Engineer: A tryptophan sits among hydrophobic and charged side chains at this helical site on our target, an HPt domain-containing protein.

The target sequence is: MENKHPTQTPETDVEVIILRCPDRLQFDAVPLQRLFAAKPANEAEAIICRVLEDLAQRLDVLQNGFNAGNLAMMLKPCRKIRLIAEQIGLTEFAIAADHVQTCLRQADATALAATMARLERAFDVAVAEVWKFRQS

The starting minibinder, 69 residues long, is: SRGDLMFEKIPVFRALQRKIRLRDFLKKQKRESKGESELRKELQAQIDEVEKIIDPLEKKLNEIKRALQ

Computed backbone of the complex, before any changes:
Amino acid sequence: MENKHPTQTPETDVEVIILRCPDRLQFDAVPLQRLFAAKPANEAEAIICRVLEDLAQRLDVLQNGFNAGNLAMMLKPCRKIRLIAEQIGLTEFAIAADHVQTCLRQADATALAATMARLERAFDVAVAEVWKFRQS
Amino acid sequence: SRGDLMFEKIPVFRALQRKIRLRDFLKKQKRESKGESELRKELQAQIDEVEKIIDPLEKKLNEIKRALQ
Repeated sequence: MENKHPTQTPETDVEVIILRCPDRLQFDAVPLQRLFAAKPANEAEAIICRVLEDLAQRLDVLQNGFNAGNLAMMLKPCRKIRLIAEQIGLTEFAIAADHVQTCLRQADATALAATMARLERAFDVAVAEVWKFRQS
Repeated sequence: SRGDLMFEKIPVFRALQRKIRLRDFLKKQKRESKGESELRKELQAQIDEVEKIIDPLEKKLNEIKRALQ
């Protein structure tokens, strides 16, 4: 209930909204709740772990492409990360991947470096949030 | 628990991948620094330090994988 779609605000009011709901928009629990309702806990955990490992591997490919300056090899891994993250409720991670994708399409090297760093941190936060979800 | 081991694997895997990338980068820099004796020594020291981190991470990852078998 508390996270019913934050009010869309003008850009001048972004700080107020962020302070009100800082980290709750980073994770949508519904996809994981549905998985754990549909399967024994050990099977659900194995599925999520495999998805997180797949995301980690795709993120490694993306980072290697970035380090090599090969933007073309980054396009598919970035798109896959965004889609998979959306499907399992890793909302902030998916948003960060979308920002990288935008920088790739615009060939904005400075923004790409910043958005790649943010994407790396967003994944680690997402893993911590999944861990917290398991324990609740 | 088994679930805890499965999830512990993720940050270990990530830490290992980051260190492997750093090691490979340093090795490339060393290959490209011919004739720069002091730079090559510093790069080798950094490679050695990264290898000290990689080895236990690989062992830990393998221990987790074996425990999950």

How do they meet?

Analyst: The complexes are modelled, so every structure and binding outcome here is a prediction, not a measurement. On the binder's first helix, F7 lies against that tryptophan, target W131, and I10 against target L52, E53, F123 and V127. Further along, binder arginines face target D60, E120 and D124. This design is our first reference, the running best on which each variant is built.

Engineer: What does R14M/R21V, in the first helix, do?

Analyst: Computed binding goes down sharply. In the reference, R14 forms salt bridges with target E120 and D124, and R21 with D60 and E120. Neither replacement can pair with an acid, which may matter, but the variant has no reliable placement to inspect.

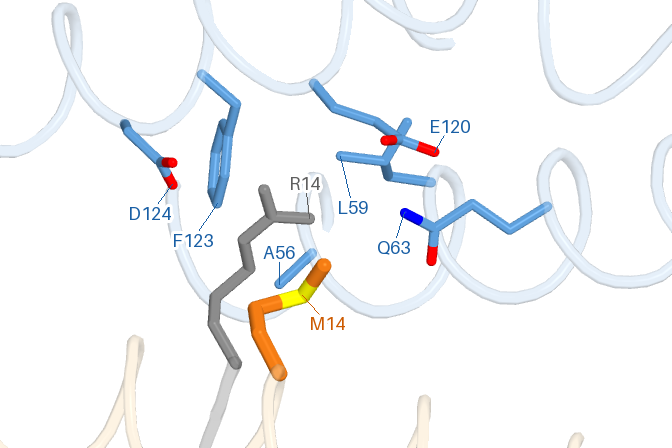
R14M near target E120, F123 and D124, with the old side chain gray, the new one orange and target residues blue. Here and below, any dashes link polar atoms that lie close in one sampled model; the discussion ignores those that don't recur across predictions.

Engineer: And D4E/Q17G/L26F, along the same helix?

Analyst: It is far less likely to bind, by the model. Originally D4 pairs with target R134, Q17 rests on target D60, and L26 has no regular partner. Glycine could loosen the helix, but the new arrangement is too uncertain to assign a cause.

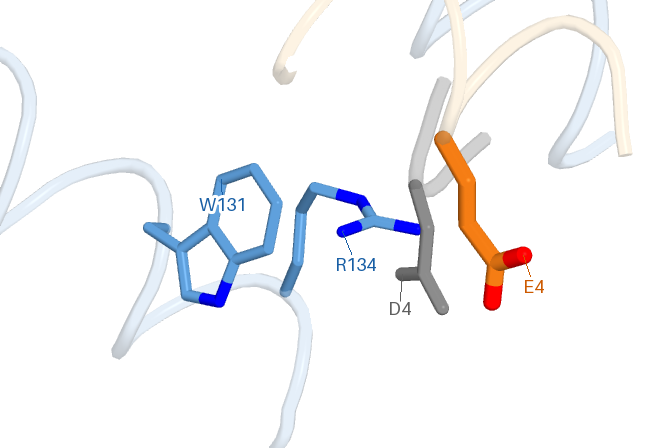
D4E near target W131 and R134, with the variant laid onto the earlier design's pose.

Engineer: What about D4E/I10V/R14I?

Analyst: The modelled interaction gets much weaker, with no dependable pose. Valine shortens the side chain facing target L52 and V127, while isoleucine cannot reproduce R14's salt bridges. Any of the edits could contribute.

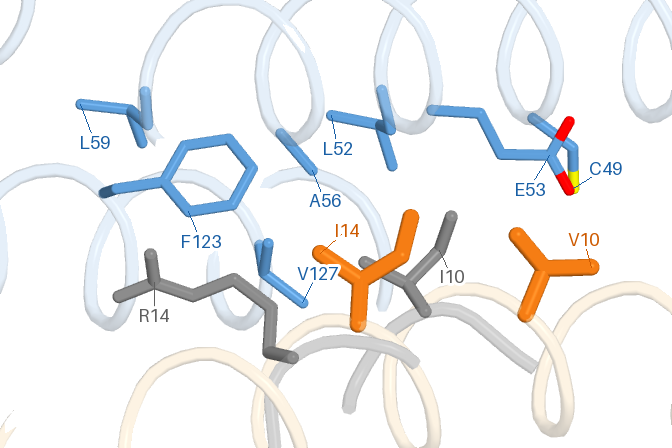
R14I and I10V beside target L52, A56, F123 and V127.

Engineer: How does G3W/P56A fare, with an edit in each of the first two helices?

Analyst: Computed binding goes up, and this becomes the reference. G3 only grazes target E45 and R134, whereas W3 lies against both, plus I48, V130 and W131, and hydrogen-bonds to the W131 backbone. Binder D4 trades its R134 salt bridge for hydrogen bonds to target W131 and Q135. The broad indole ring plausibly covers surface that glycine leaves open. Binder position 56 has no lasting contact either way, though removing proline may help its helix.

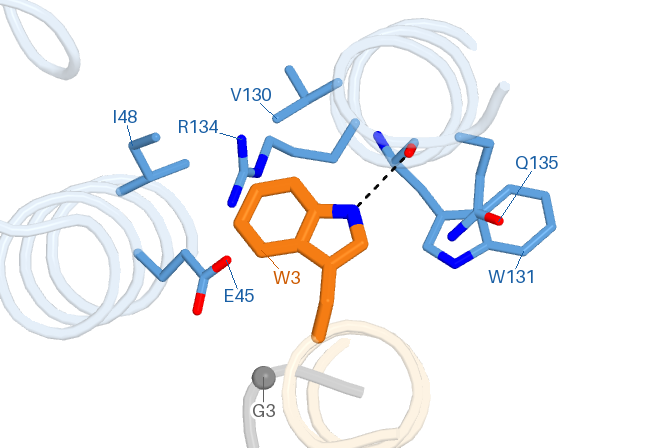
G3W among target E45, I48, V130, W131 and R134.

Engineer: What comes of P11V/E36Q/E51Q, in the first helix, a loop and the second helix respectively?

Analyst: It is a better predicted binder, and all three edits carry forward. None of these positions consistently touches the target, before or after, and binder M6 and I10 lose touch with target A46 and F123 respectively. Contacts don't explain the gain. Replacing proline might steady the binding helix.

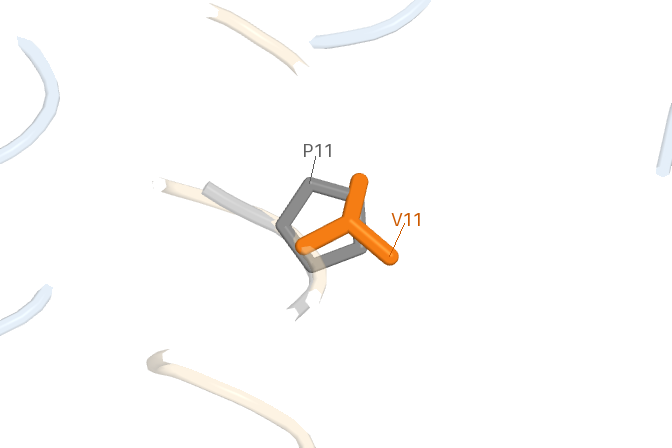
P11V, with no target residue close enough to be drawn.

Engineer: And I10M/R14K/R18K, in the first helix?

Analyst: Computed binding drops. M10 adds contact with target E53 and F123. K14 keeps the salt bridges but loses the hydrogen bond to target E120's backbone, and K18 gives up target D124. Binder F7 also leaves target L52 and V130, so the cost could lie in several places.

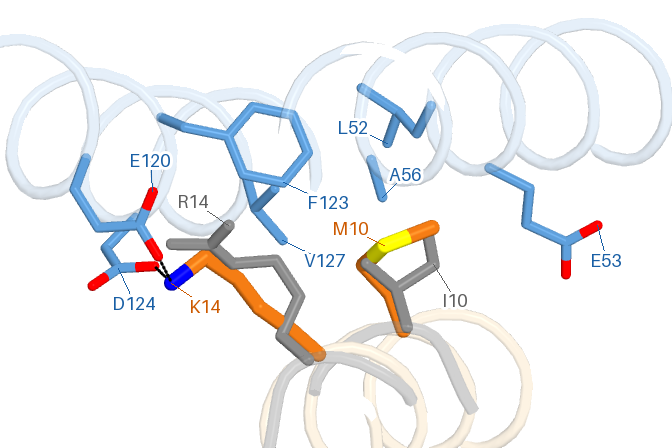
R14K and I10M near target L52, E120, F123 and D124.

Engineer: What happens with W3A/R14N?

Analyst: This is a much poorer predicted binder. A3 still meets target E45 and R134 but loses I48, V130 and W131. N14 keeps target F123 without the bonds to E120 and D124. Both side chains are shorter, and lost reach at either position may contribute.

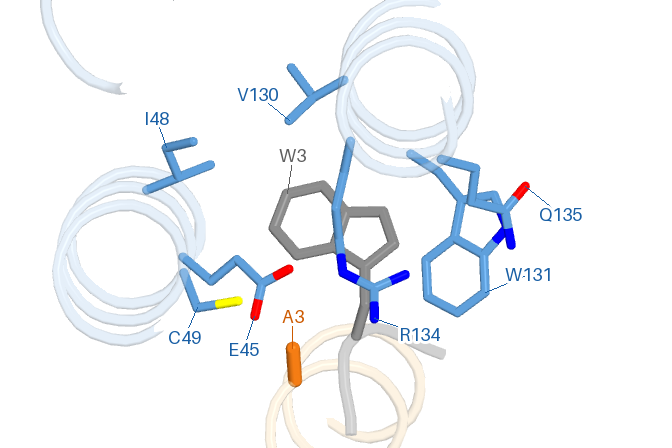
W3A beside target E45, I48, V130, W131 and R134.

Engineer: How about F13Q/R21H, also in the first helix?

Analyst: Computed binding is about level, so the reference stays. Q13 loses the phenyl ring's contact with target A56 and Q57. H21 exchanges salt bridges for hydrogen bonds to target D60, N64 and N67. Either both edits are tolerated or their effects cancel.

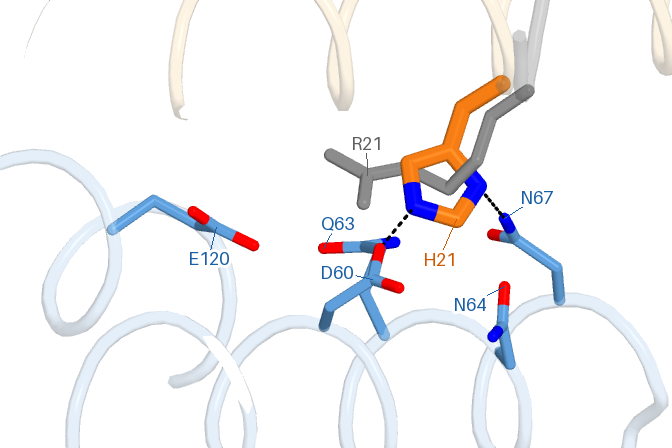
R21H near target D60, Q63, N64 and N67.

Engineer: And D4Y/R14M?

Analyst: The modelled interaction is essentially unchanged, and neither edit is kept. Y4 leans on target W131 instead of hydrogen-bonding to it. M14 lies against target A56 and F123, with no salt bridges. So a charge at 14 appears dispensable in this setting, perhaps because methionine offers a long, flexible nonpolar chain, or because tyrosine compensates.

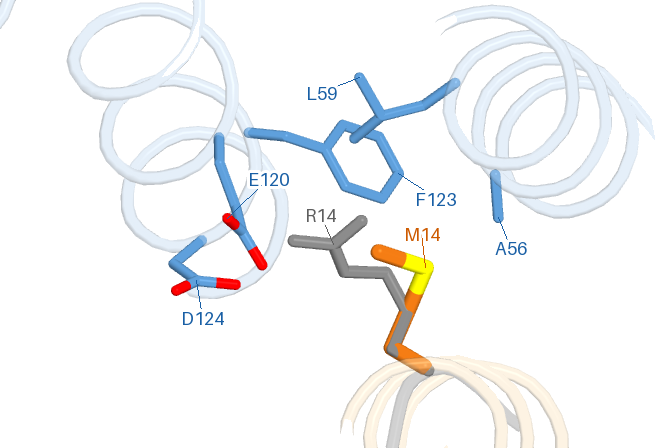
R14M among target A56, L59, E120, F123 and D124.

Engineer: What does W3G/R18E give?

Analyst: A design less likely to bind, by the model. Glycine gives up the ring's packing and hydrogen bond, and E18 loses the salt bridge to target D124. Binder D4 and F7 regain target R134, apparently without making up the difference.

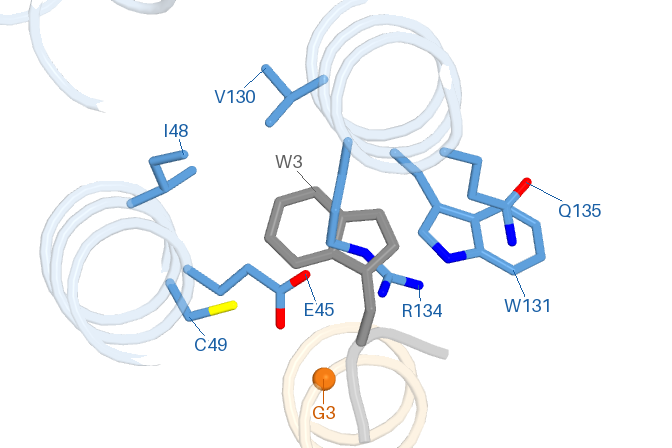
W3G beside target E45, I48, W131 and R134.

Engineer: Where does R14W/Q17M land?

Analyst: Computed binding falls steeply. W14 contacts target A56, L59, E120 and F123 and hydrogen-bonds to D124, while M17 rests on target D60 as glutamine does. The salt bridges go, but they also go in D4Y/R14M, so contacts alone don't explain this. A bulky ring may fit poorly here, or methionine may suit the acidic D60 less well.

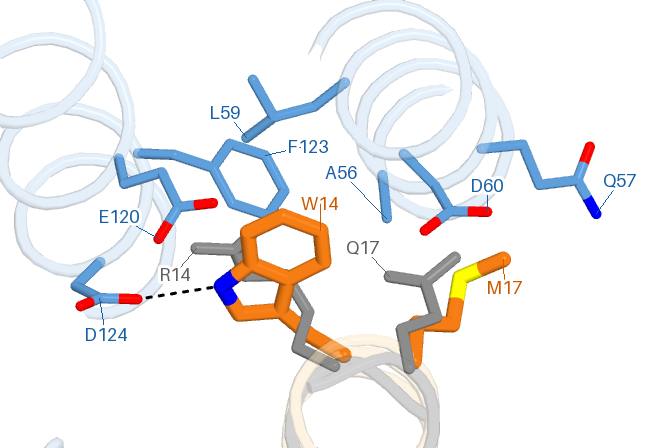
R14W and Q17M near target A56, D60, E120, F123 and D124.

Engineer: And M6T/F7Y, early in the first helix?

Analyst: The modelled interaction weakens. T6 keeps target C49 but loses E45, and Y7 keeps target V127 and W131 but loses L52 and V130. Tyrosine's hydroxyl may be awkward on this nonpolar patch, though threonine also favors helices less than methionine does.

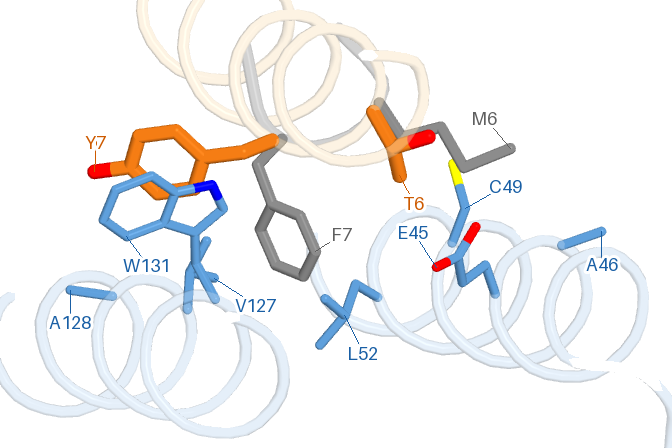
F7Y and M6T beside target C49, L52, V127 and W131.

Engineer: What is the result for I10L/Q17A/R21G?

Analyst: A poorer predicted binder. L10 retains target L52 and V127 and adds E53, but A17 hardly reaches target D60, and G21 loses target D60, E120 and Q63. Binder R14 also drops its hydrogen bond to E120's backbone. Thinner coverage of this polar patch is a plausible cause.

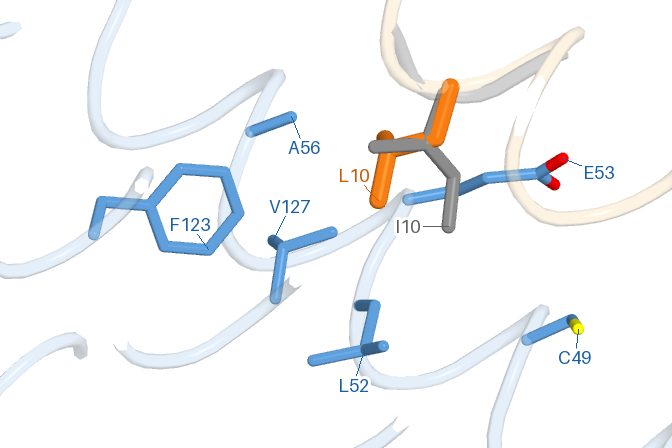
I10L near target L52, E53, F123 and V127.

Engineer: How does M6K/R18D compare?

Analyst: It is more likely to bind, by the model, and becomes the reference. K6 keeps target C49 but loses E45, while D18 leaves target D124 and just brushes Q63. Elsewhere, binder W3 gains target C49, I10 gains E53 and F123, and R14 loses its bonds to E120. The helix may settle more snugly, but neither edit forms a new salt bridge, and neither can take the credit alone.

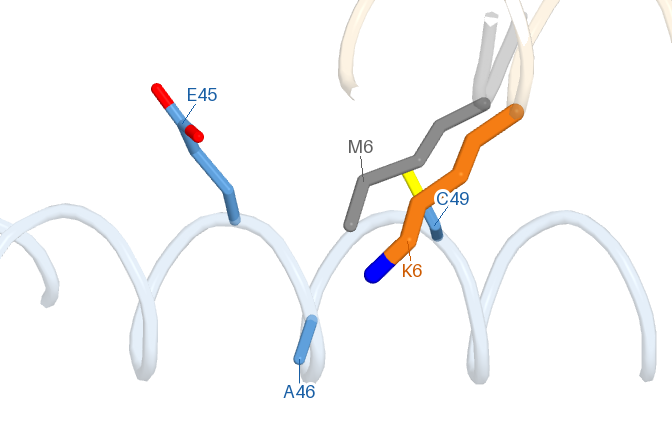
M6K beside target E45, A46 and C49.

Engineer: What about W3F/R14V?

Analyst: Computed binding goes down a long way. F3 retains target E45, C49, W131 and R134 but misses I48 and V130, and it lacks the indole NH for the backbone hydrogen bond. V14 only skims target A56 and F123, where arginine lies against L59 and F123 and bonds to Q63 and D124. Binder D4 loses its hydrogen bonds too. Smaller nonpolar side chains seem insufficient in this combination.

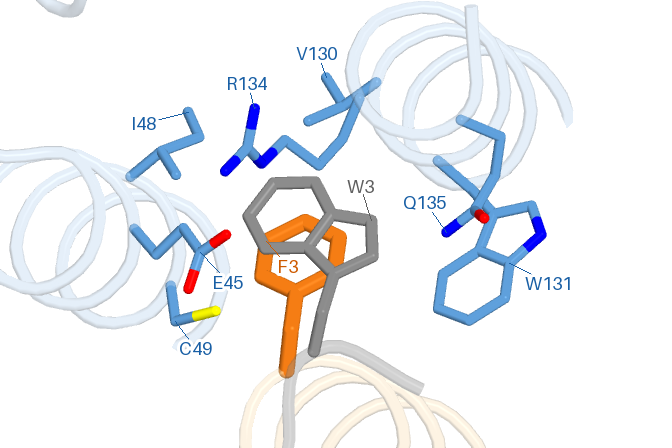
W3F among target E45, I48, C49, V130, W131 and R134.

Engineer: And W3G/D4E?

Analyst: The modelled interaction becomes far weaker. G3 makes only glancing contact with target E45 and W131, and E4 rests against W131 without aspartate's hydrogen bonds to W131 and Q135. Together the edits probably loosen this end of the helix from the target.

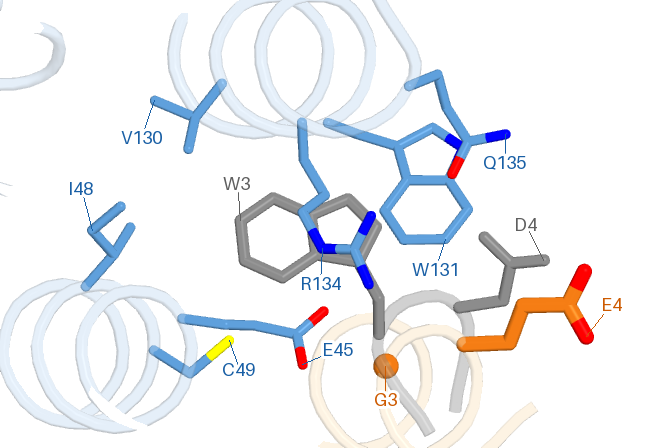
W3G and D4E near target E45, W131, R134 and Q135.

Engineer: Which design is best overall?

Analyst: The one carrying G3W/M6K/P11V/R18D/E36Q/E51Q/P56A. It is a far better predicted binder than the start, with a confidently modelled interface.

Its sequence is: SRWDLKFEKIVVFRALQDKIRLRDFLKKQKRESKGQSELRKELQAQIDEVQKIIDALEKKLNEIKRALQ

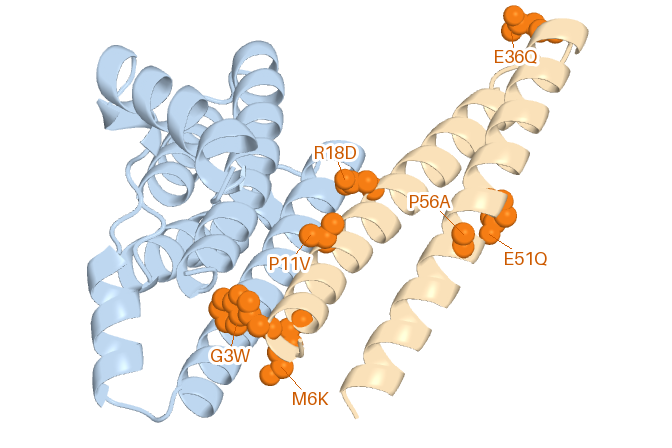
The whole final complex, with the target pale blue, the binder pale orange and side chains that differ from the start as orange spheres.

Engineer: So what does this target want from a binder?

Analyst: The predictions favor a helix that covers both the nonpolar surface around target W131 and the acidic stretch beyond it. At binder position 3 they favor tryptophan, for its breadth and its hydrogen bond to the target backbone. Binder D4 supplies neighboring hydrogen bonds, F7 a nonpolar ring against target L52, V127, V130 and W131, and I10 a branched hydrocarbon against L52 and F123. Binder K9 pairs with target E53.

Further along, they favor a long, flexible side chain at 14. Arginine reaches both target F123 and D124, though methionine holds level alongside D4Y. Polar side chains at 17 and 21 suit the area around target D60, while the ring at 13 looks negotiable and a positive charge at 18 is unnecessary. Both proline replacements also occur in improved variants.

The predictions disfavor variants that shrink W3, put a short side chain or tryptophan at 14, strip 17 or 21 to glycine, or carry D4E or M6T/F7Y. Every variant combines edits, so each preference at a single position remains an inference.